# Designing a minibinder against 2-iminobutanoate/2-iminopropanoate deaminase

A phenylalanine sits in a target loop, with two leucines before it and a proline and a glutamate after it. It is our landmark on 2-iminobutanoate/2-iminopropanoate deaminase from Collimonas sp. OK242. Every structure and outcome here is a computed prediction, untested by experiment.

Target sequence: MRAGPHLSPVAKSQNLLFISGQLARNAQGQIAGDIEQQTQQVMSNLENILKSNGLKLEHVIKTTVWLRRATDFDLFNQTYAQILNHVRPARSTLVSELLFPEALIEVEAIAACP

Our 69-residue starting binder: SYVYNPNGVFKTYEEAAEFAVKYVRELMKKFGEERFSDTLIADHIWYTFAYNGIEITDEEIDELVKEIR

A model of the two together, with the target as the first chain:
């Protein structure tokens, strides 16, 4: 099996879990859809990684969000807030080129283990 | 592997390879071939196989990159 990109999906130090930036890959490995759909998929992918490590979205203390287009900010933010509800991590939000041309959003997260 | 791998939809090498070739070709039409280095094409292929838990070698990826080109 090929080793894949030179990265770990997660890295743990003390009580912190560092989660590699997630793209909106679905079960086929495809990135598709508009900013609302991609935000939903990215946050679902983050939540799945958290669950695999015994954590929930409420354990997320920091996110970094890269958006391809500034015009997507309002719909991204609405969708993000609906998913996180009462959970309010520290956040950076930036506009940037993304490596995968079909990607509209990438989200990196840091979570704290209780 | 270091990538989180949800339950995939493809069962065989051939299913994943057919999808990956079609998917990348469609992206290259949409965004332009110049946006896709061989490494980026290879990474797209790798994620398709990894997300479906199907093994693929470097040589097999290189063959699919050539087919896409």

We compare each mutant with the parent sequence, meaning the best design so far.

## Around the target's Phe100 loop

We begin with binder Arg35 to Trp and Tyr47 to Asp, a pair predicted to be damaging. Trp35 still touches target Pro101 but gives up the salt bridge to Glu97. Asp47 gains a salt bridge to target Arg25 while losing Pro5 and Phe100, and the new charge pair apparently cannot cover the losses.

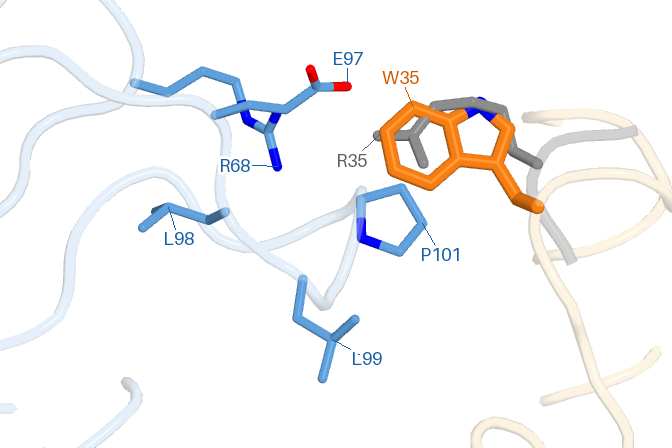
Arg35 to Trp near target Glu97 and Pro101, with the old side chain gray, the new one orange and target residues blue. Throughout, dashed lines are the polar contacts of just the one model drawn; the description keeps to bonds found in a majority of the models.

Asp43 to Tyr with His44 to Tyr is expected to enhance affinity. Where the aspartate only grazed target Phe100, Tyr43 rests against both it and Pro5. Tyr44 keeps the histidine's Phe100 contact and hydrogen bond to target Glu102, and also leans on that glutamate. Binder Arg35 now hydrogen-bonds to the backbone of target Leu98 and Leu99. Broad rings plausibly suit this nonpolar patch, and both enter the parent sequence.

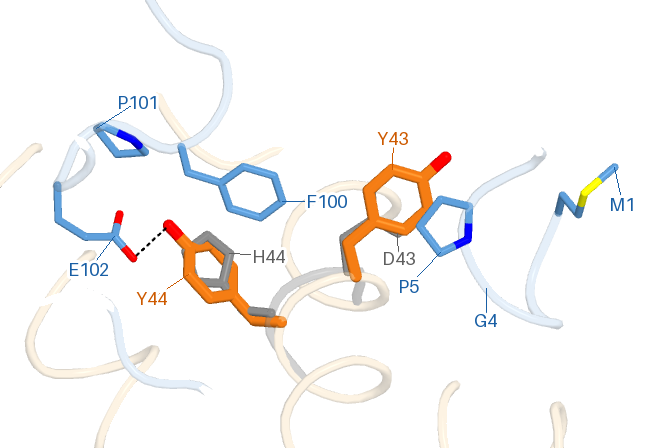
His44 to Tyr and Asp43 to Tyr beside target Pro5, Phe100 and Glu102.

Next come Val9 to Ile, Phe10 to Asn and Arg35 to Lys, together expected to reduce affinity. Ile9 loses target Ala27, and Asn10 lets go of Gln28. Lysine retains the positive charge but neither the salt bridge nor the backbone hydrogen bonds, perhaps because those need arginine's longer, forked tip.

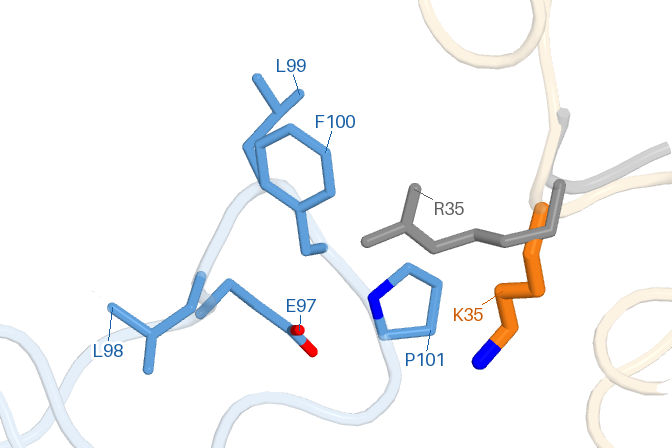
Arg35 to Lys beside target Glu97, Leu98 and Leu99.

Combining Phe19 to Met, Phe36 to Tyr and Tyr44 to Phe is predicted to be severely damaging. The binder has no reliable placement, so we cannot read new contacts. In the parent sequence, Phe19 covers target Gln28 and Gln30, Phe36 meets Pro101, and Tyr44 hydrogen-bonds to Glu102, which a phenylalanine side chain cannot do.

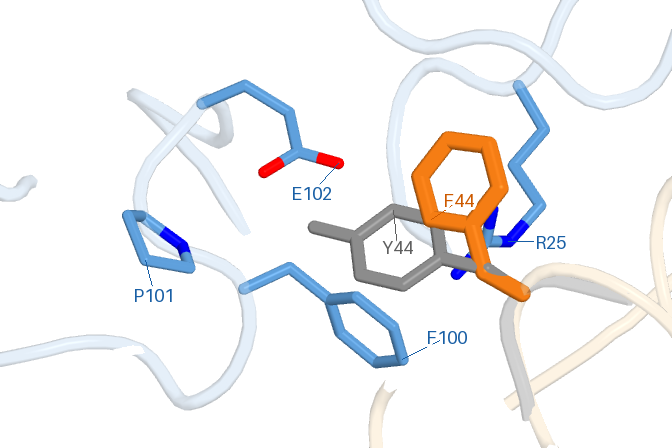
Tyr44 to Phe near target Phe100 and Glu102.

With Ser1 to Gly, Tyr43 to Asp and Tyr44 to His, affinity is expected to fall. Gly1 adds a backbone hydrogen bond to target Leu7, but Asp43 loses Pro5 and only skims Phe100, while His44 retains its bond to Glu102. Undoing the tyrosine pair is the likely cost.

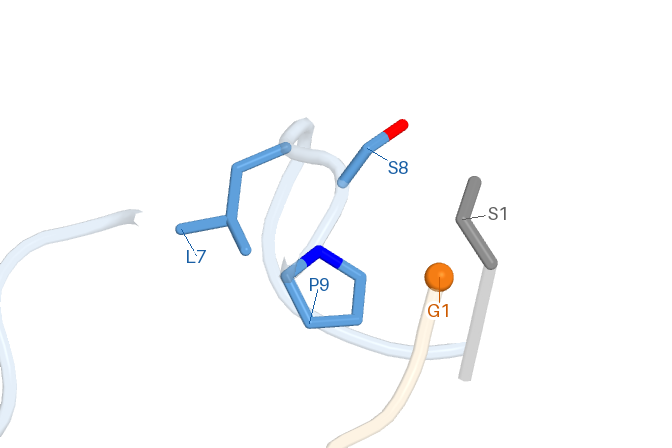
Ser1 to Gly beside target Leu7, Ser8 and Pro9.

Tyr44 to Phe returns, now with Tyr51 to Glu, and the predicted damage is large. Again the model finds no dependable binding mode. The mutations remove a ring that lay against target Arg25 and Gly29, and the hydroxyl at position 44. Both mutants carrying Phe44 fare very badly, which implicates the Glu102 hydrogen bond without isolating it.

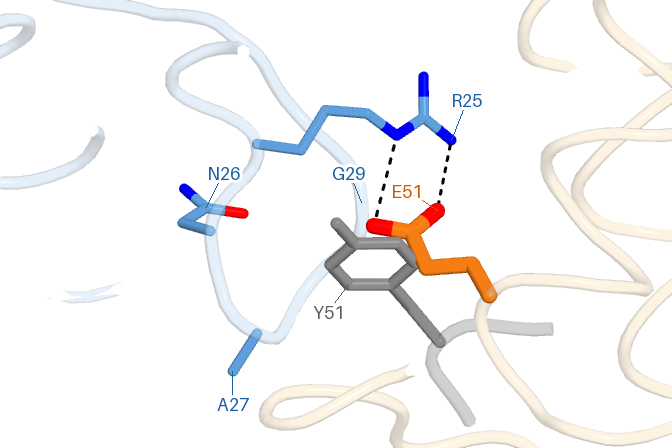
Tyr51 to Glu near target Arg25 and Gly29.

Phe31 to Pro plus Tyr43 to Trp is expected to reduce affinity sharply. The complex is too uncertain to inspect. Proline may disrupt the binder's first helix while removing a ring from target Pro101 and Glu102, and tryptophan may be too bulky beside Pro5 and Phe100.

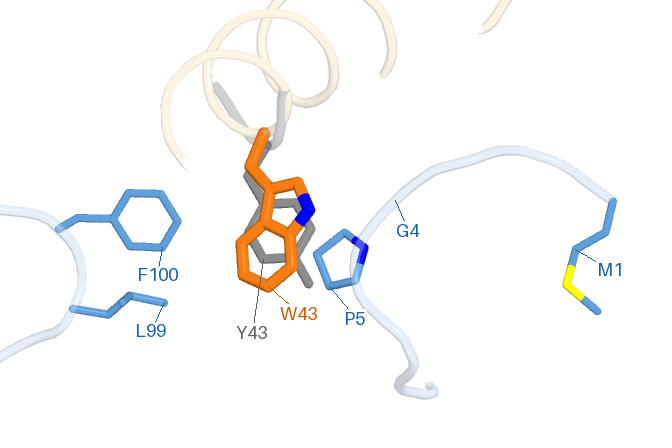
Tyr43 to Trp near target Pro5 and Phe100.

## The target's Gln28 loop and its neighbours

Now take Phe31 to Tyr, Thr48 to Ile and Ile54 to Val, a set predicted to be advantageous. Tyr31 keeps the contacts with target Pro101 and Glu102, and position 54 stays out of the interface. Threonine only brushed target Gln28, whereas Ile48 settles against Gly29, where the lack of a side chain leaves backbone accessible. Binder Asn52 also gains a hydrogen bond to the Gln28 backbone. This mutant becomes the parent sequence.

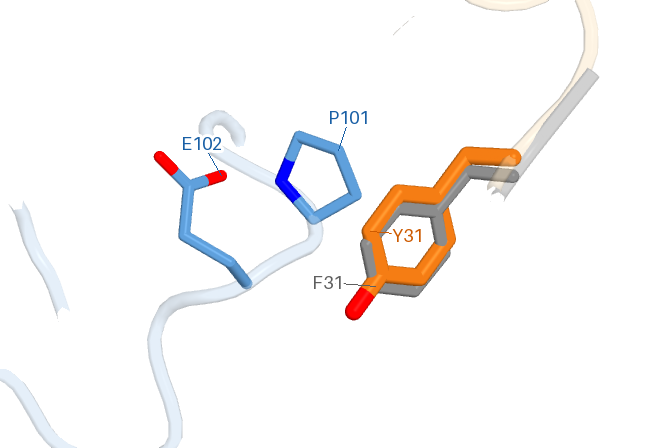
Phe31 to Tyr beside target Pro101 and Glu102.

Phe19 to Met, Arg35 to Leu and Tyr47 to Glu are together predicted to be highly damaging. Met19 scarcely reaches target Gln28 and Gln30, and Leu35 cannot make arginine's polar bonds. Glu47, like the earlier aspartate, trades target Pro5 and Phe100 for a salt bridge to Arg25. The whole binder shifts, pulling its Val9 and Phe10 off the target.

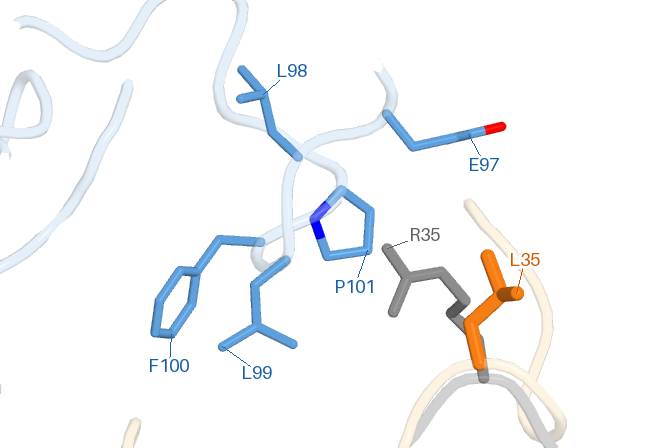
Arg35 to Leu near target Glu97 and Pro101.

The mutant with Asn5 to Gly, Tyr31 to Phe and Val54 to Ile is predicted to be tolerated, with no real change. Gly5 drops a hydrogen bond to the backbone of target Ala27, binder Tyr4 picks up Pro9, and Phe31 touches what the tyrosine did. Since positions 31 and 54 revert without apparent cost, Ile48 probably explains the earlier gain. The parent sequence stands.

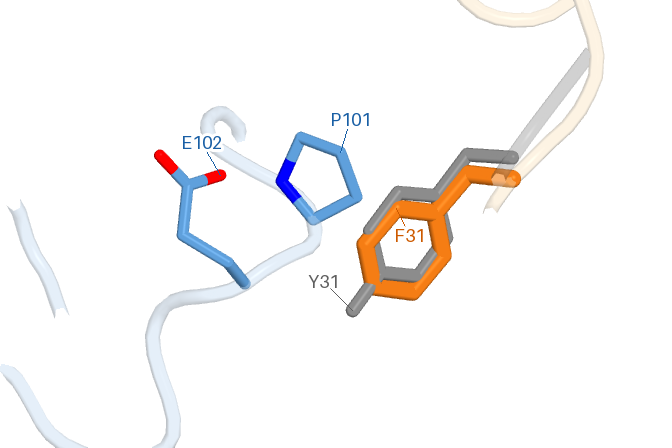
Tyr31 to Phe beside target Pro101 and Glu102.

## The target's N-terminal stretch and the adjoining loops

For Val3 to Pro, Pro6 to Ala and Asp58 to Asn, we expect enhanced affinity. Pro3 reaches target Pro9, which the valine did not, and binder Tyr4 joins it, while Asn52 rests against target Gln28. Position 6 makes no lasting contact either way. Asn58 still touches target Ala3 but loses Arg2 and a backbone hydrogen bond. The added nonpolar contact at Pro9 may drive the gain, and we carry all three mutations forward.

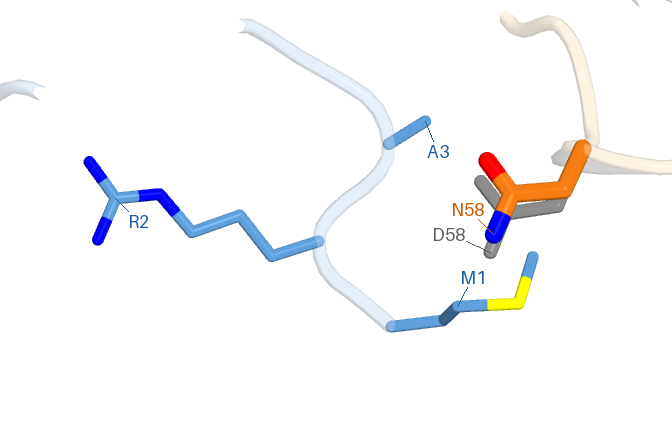
Asp58 to Asn near target Arg2 and Ala3.

Phe19 to His with Ile48 to Gln is predicted to be damaging. His19 hydrogen-bonds to target Gln30 but leaves Gln28, and Gln48 swaps snug contact with Gly29 for a bond to its backbone. Binder Val9, Phe10 and Asn52 also lose contacts with this loop. It seems to prefer nonpolar cover, perhaps because new hydrogen bonds merely replace those to water.

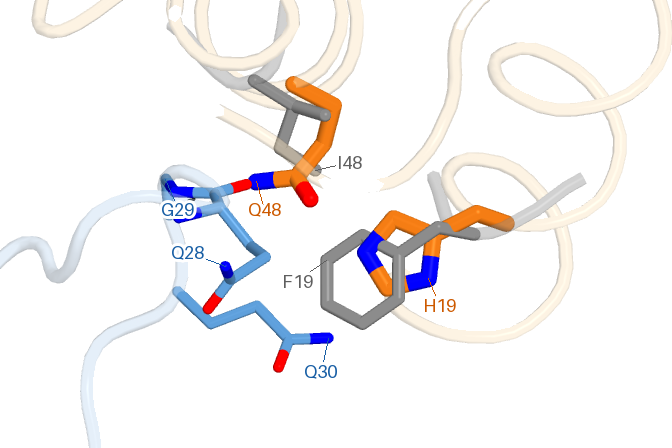
Phe19 to His and Ile48 to Gln beside target Gln28, Gly29 and Gln30.

Predicted affinity holds level when the binder takes Val24 to Ile, Arg25 to Lys and Asn58 to Asp. The first two lie off the interface. Asp58 leaves target Ala3 for a salt bridge with Arg2, to no evident benefit, which suggests Asn58 was not the source of the previous gain. We keep the parent sequence.

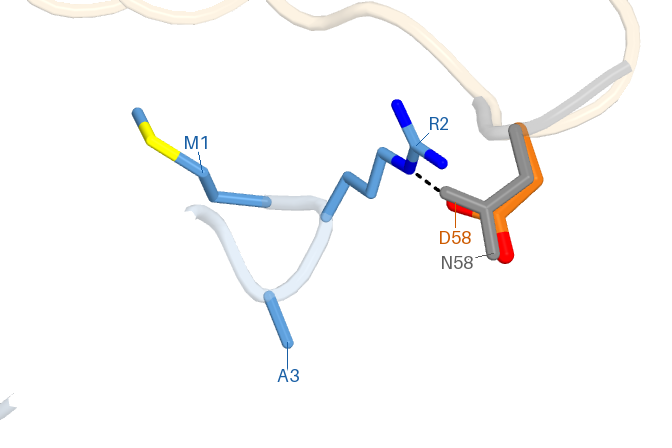
Asn58 to Asp near target Arg2 and Ala3.

A steep drop in affinity is expected from Phe10 to Leu, Tyr31 to Met and Trp46 to Asp. Leu10 hardly reaches target Gln28, although Met31 preserves the Pro101 and Glu102 contacts. Tryptophan lay across target Ala3, Gly4 and Pro5, whereas Asp46 abandons them to pair with Arg2. Binder Arg35 loses its backbone hydrogen bonds too. A salt bridge again looks a poor substitute for a broad ring.

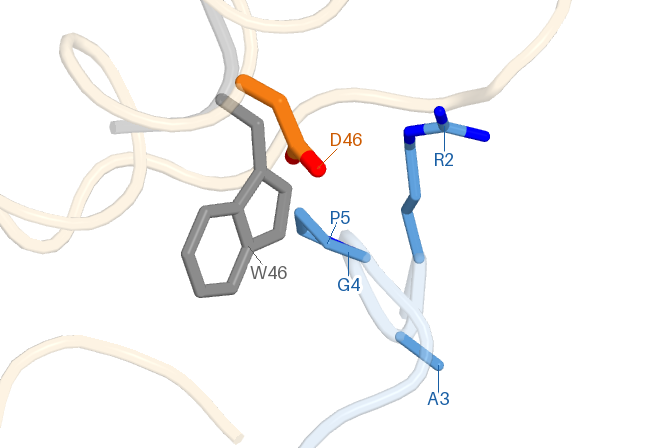
Trp46 to Asp beside target Arg2, Ala3, Gly4 and Pro5.

Ser1 to Gly with Glu60 to Gln is predicted to be tolerated, leaving the parent sequence in place. Neither position holds the target before or after, and binder Tyr2 slips off target Pro9 without noticeable cost.

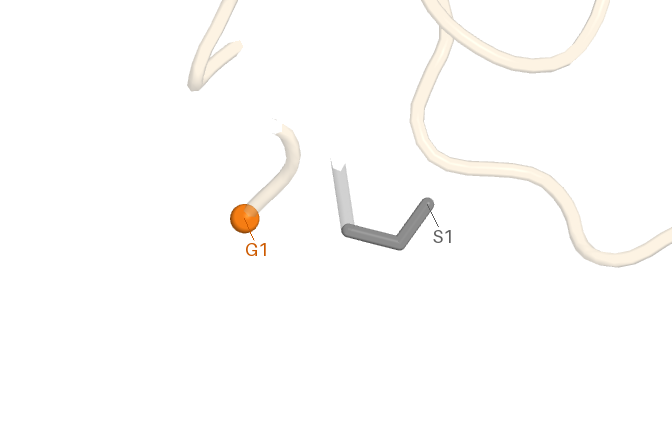
Ser1 to Gly, with no target residue close enough to be drawn.

## The binder's helices

Changing Phe10 to Tyr, Phe19 to Ala and Tyr23 to Leu is expected to reduce affinity. Tyr10 leaves target Gln28 and only brushes Gln30, while Ala19 reaches neither. Leu23 retains a faint touch on Gln30 but loses the hydrogen bonds to the target's Ile31 backbone and Glu102, which tied the binder to both loops.

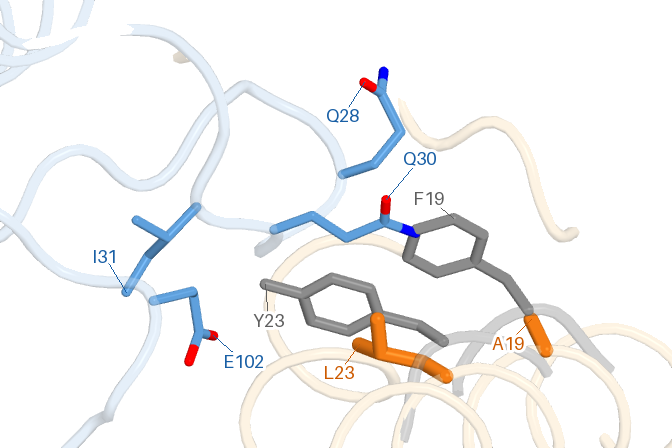
Tyr23 to Leu and Phe19 to Ala near target Gln28, Gln30, Ile31 and Glu102.

Tyr23 to Trp, Leu40 to Ile and Ile61 to Leu look conservative and are predicted to be severely damaging. Trp23 keeps target Gln30 but neither hydrogen bond. Ile40 holds Leu99 while losing Phe100, and Leu61 gives up a marginal touch on Ala3. Binder Tyr47 also loses Phe100, and Arg35 its backbone bonds, so the fit around this loop appears sensitive to side-chain shape.

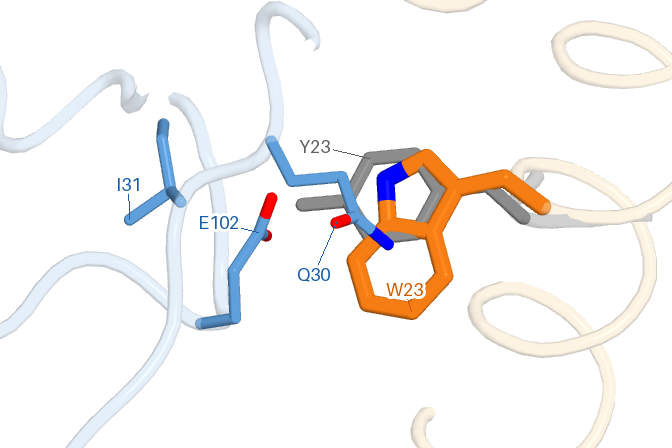
Tyr23 to Trp near target Gln30, Ile31 and Glu102.

Val24 to Ile with Glu60 to Gln leaves expected affinity essentially unchanged. Neither the old nor the new side chains engage the target, and the parent sequence stays.

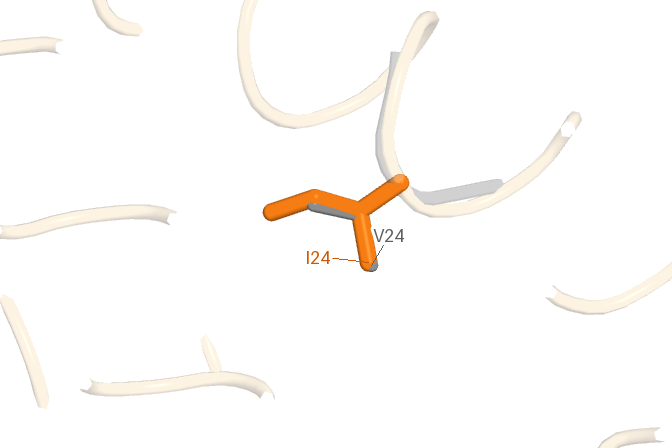
Val24 to Ile, with no target residue near enough to be shown.

## The whole interface

The best design carries Pro3, Ala6, Tyr31, Tyr43, Tyr44, Ile48, Val54 and Asn58. Its interface is modelled with confidence, and it is predicted to bind far better than the start.

Final sequence: SYPYNANGVFKTYEEAAEFAVKYVRELMKKYGEERFSDTLIAYYIWYIFAYNGVEITNEEIDELVKEIR

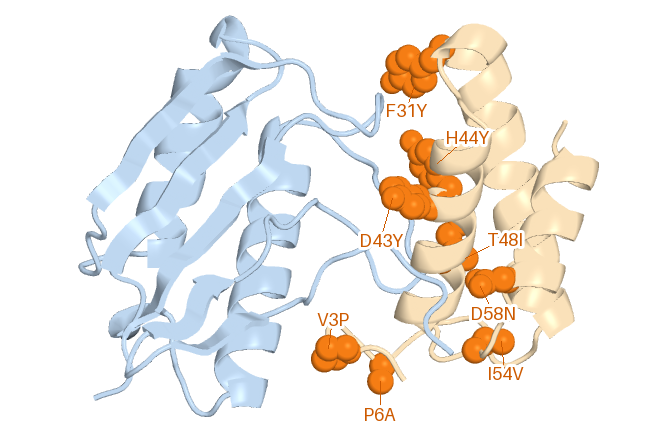
The final complex, with the target pale blue, the binder pale orange and side chains that differ from the start as orange spheres.

What does this target want? Our mutations came in groups, so individual roles remain inferences. The predictions favor surrounding target Phe100 with binder Leu40 and tyrosines at 43, 44 and 47. They favor hydrogen-bond donors for target Glu102, supplied by Tyr23 and Tyr44, and arginine at 35 for Glu97 and the neighbouring backbone. Beside target Pro101, binder position 31 accepts phenylalanine or tyrosine.

Along target Gln28 to Gln30, the predictions favor nonpolar cover from Phe10, Phe19 and Ile48, with Tyr51 alongside. The target's N-terminal stretch suits Trp46 over Ala3 to Pro5, and probably Pro3 against Pro9. Binder positions 1, 24, 25, 54, 58 and 60 accept the modest swaps tried.

They argue against trading aromatic rings for acids that pair with target Arg2 or Arg25, putting polar side chains at 19 and 48, removing the hydrogen-bonding groups at 23, 35 or 44, and placing proline in the first helix.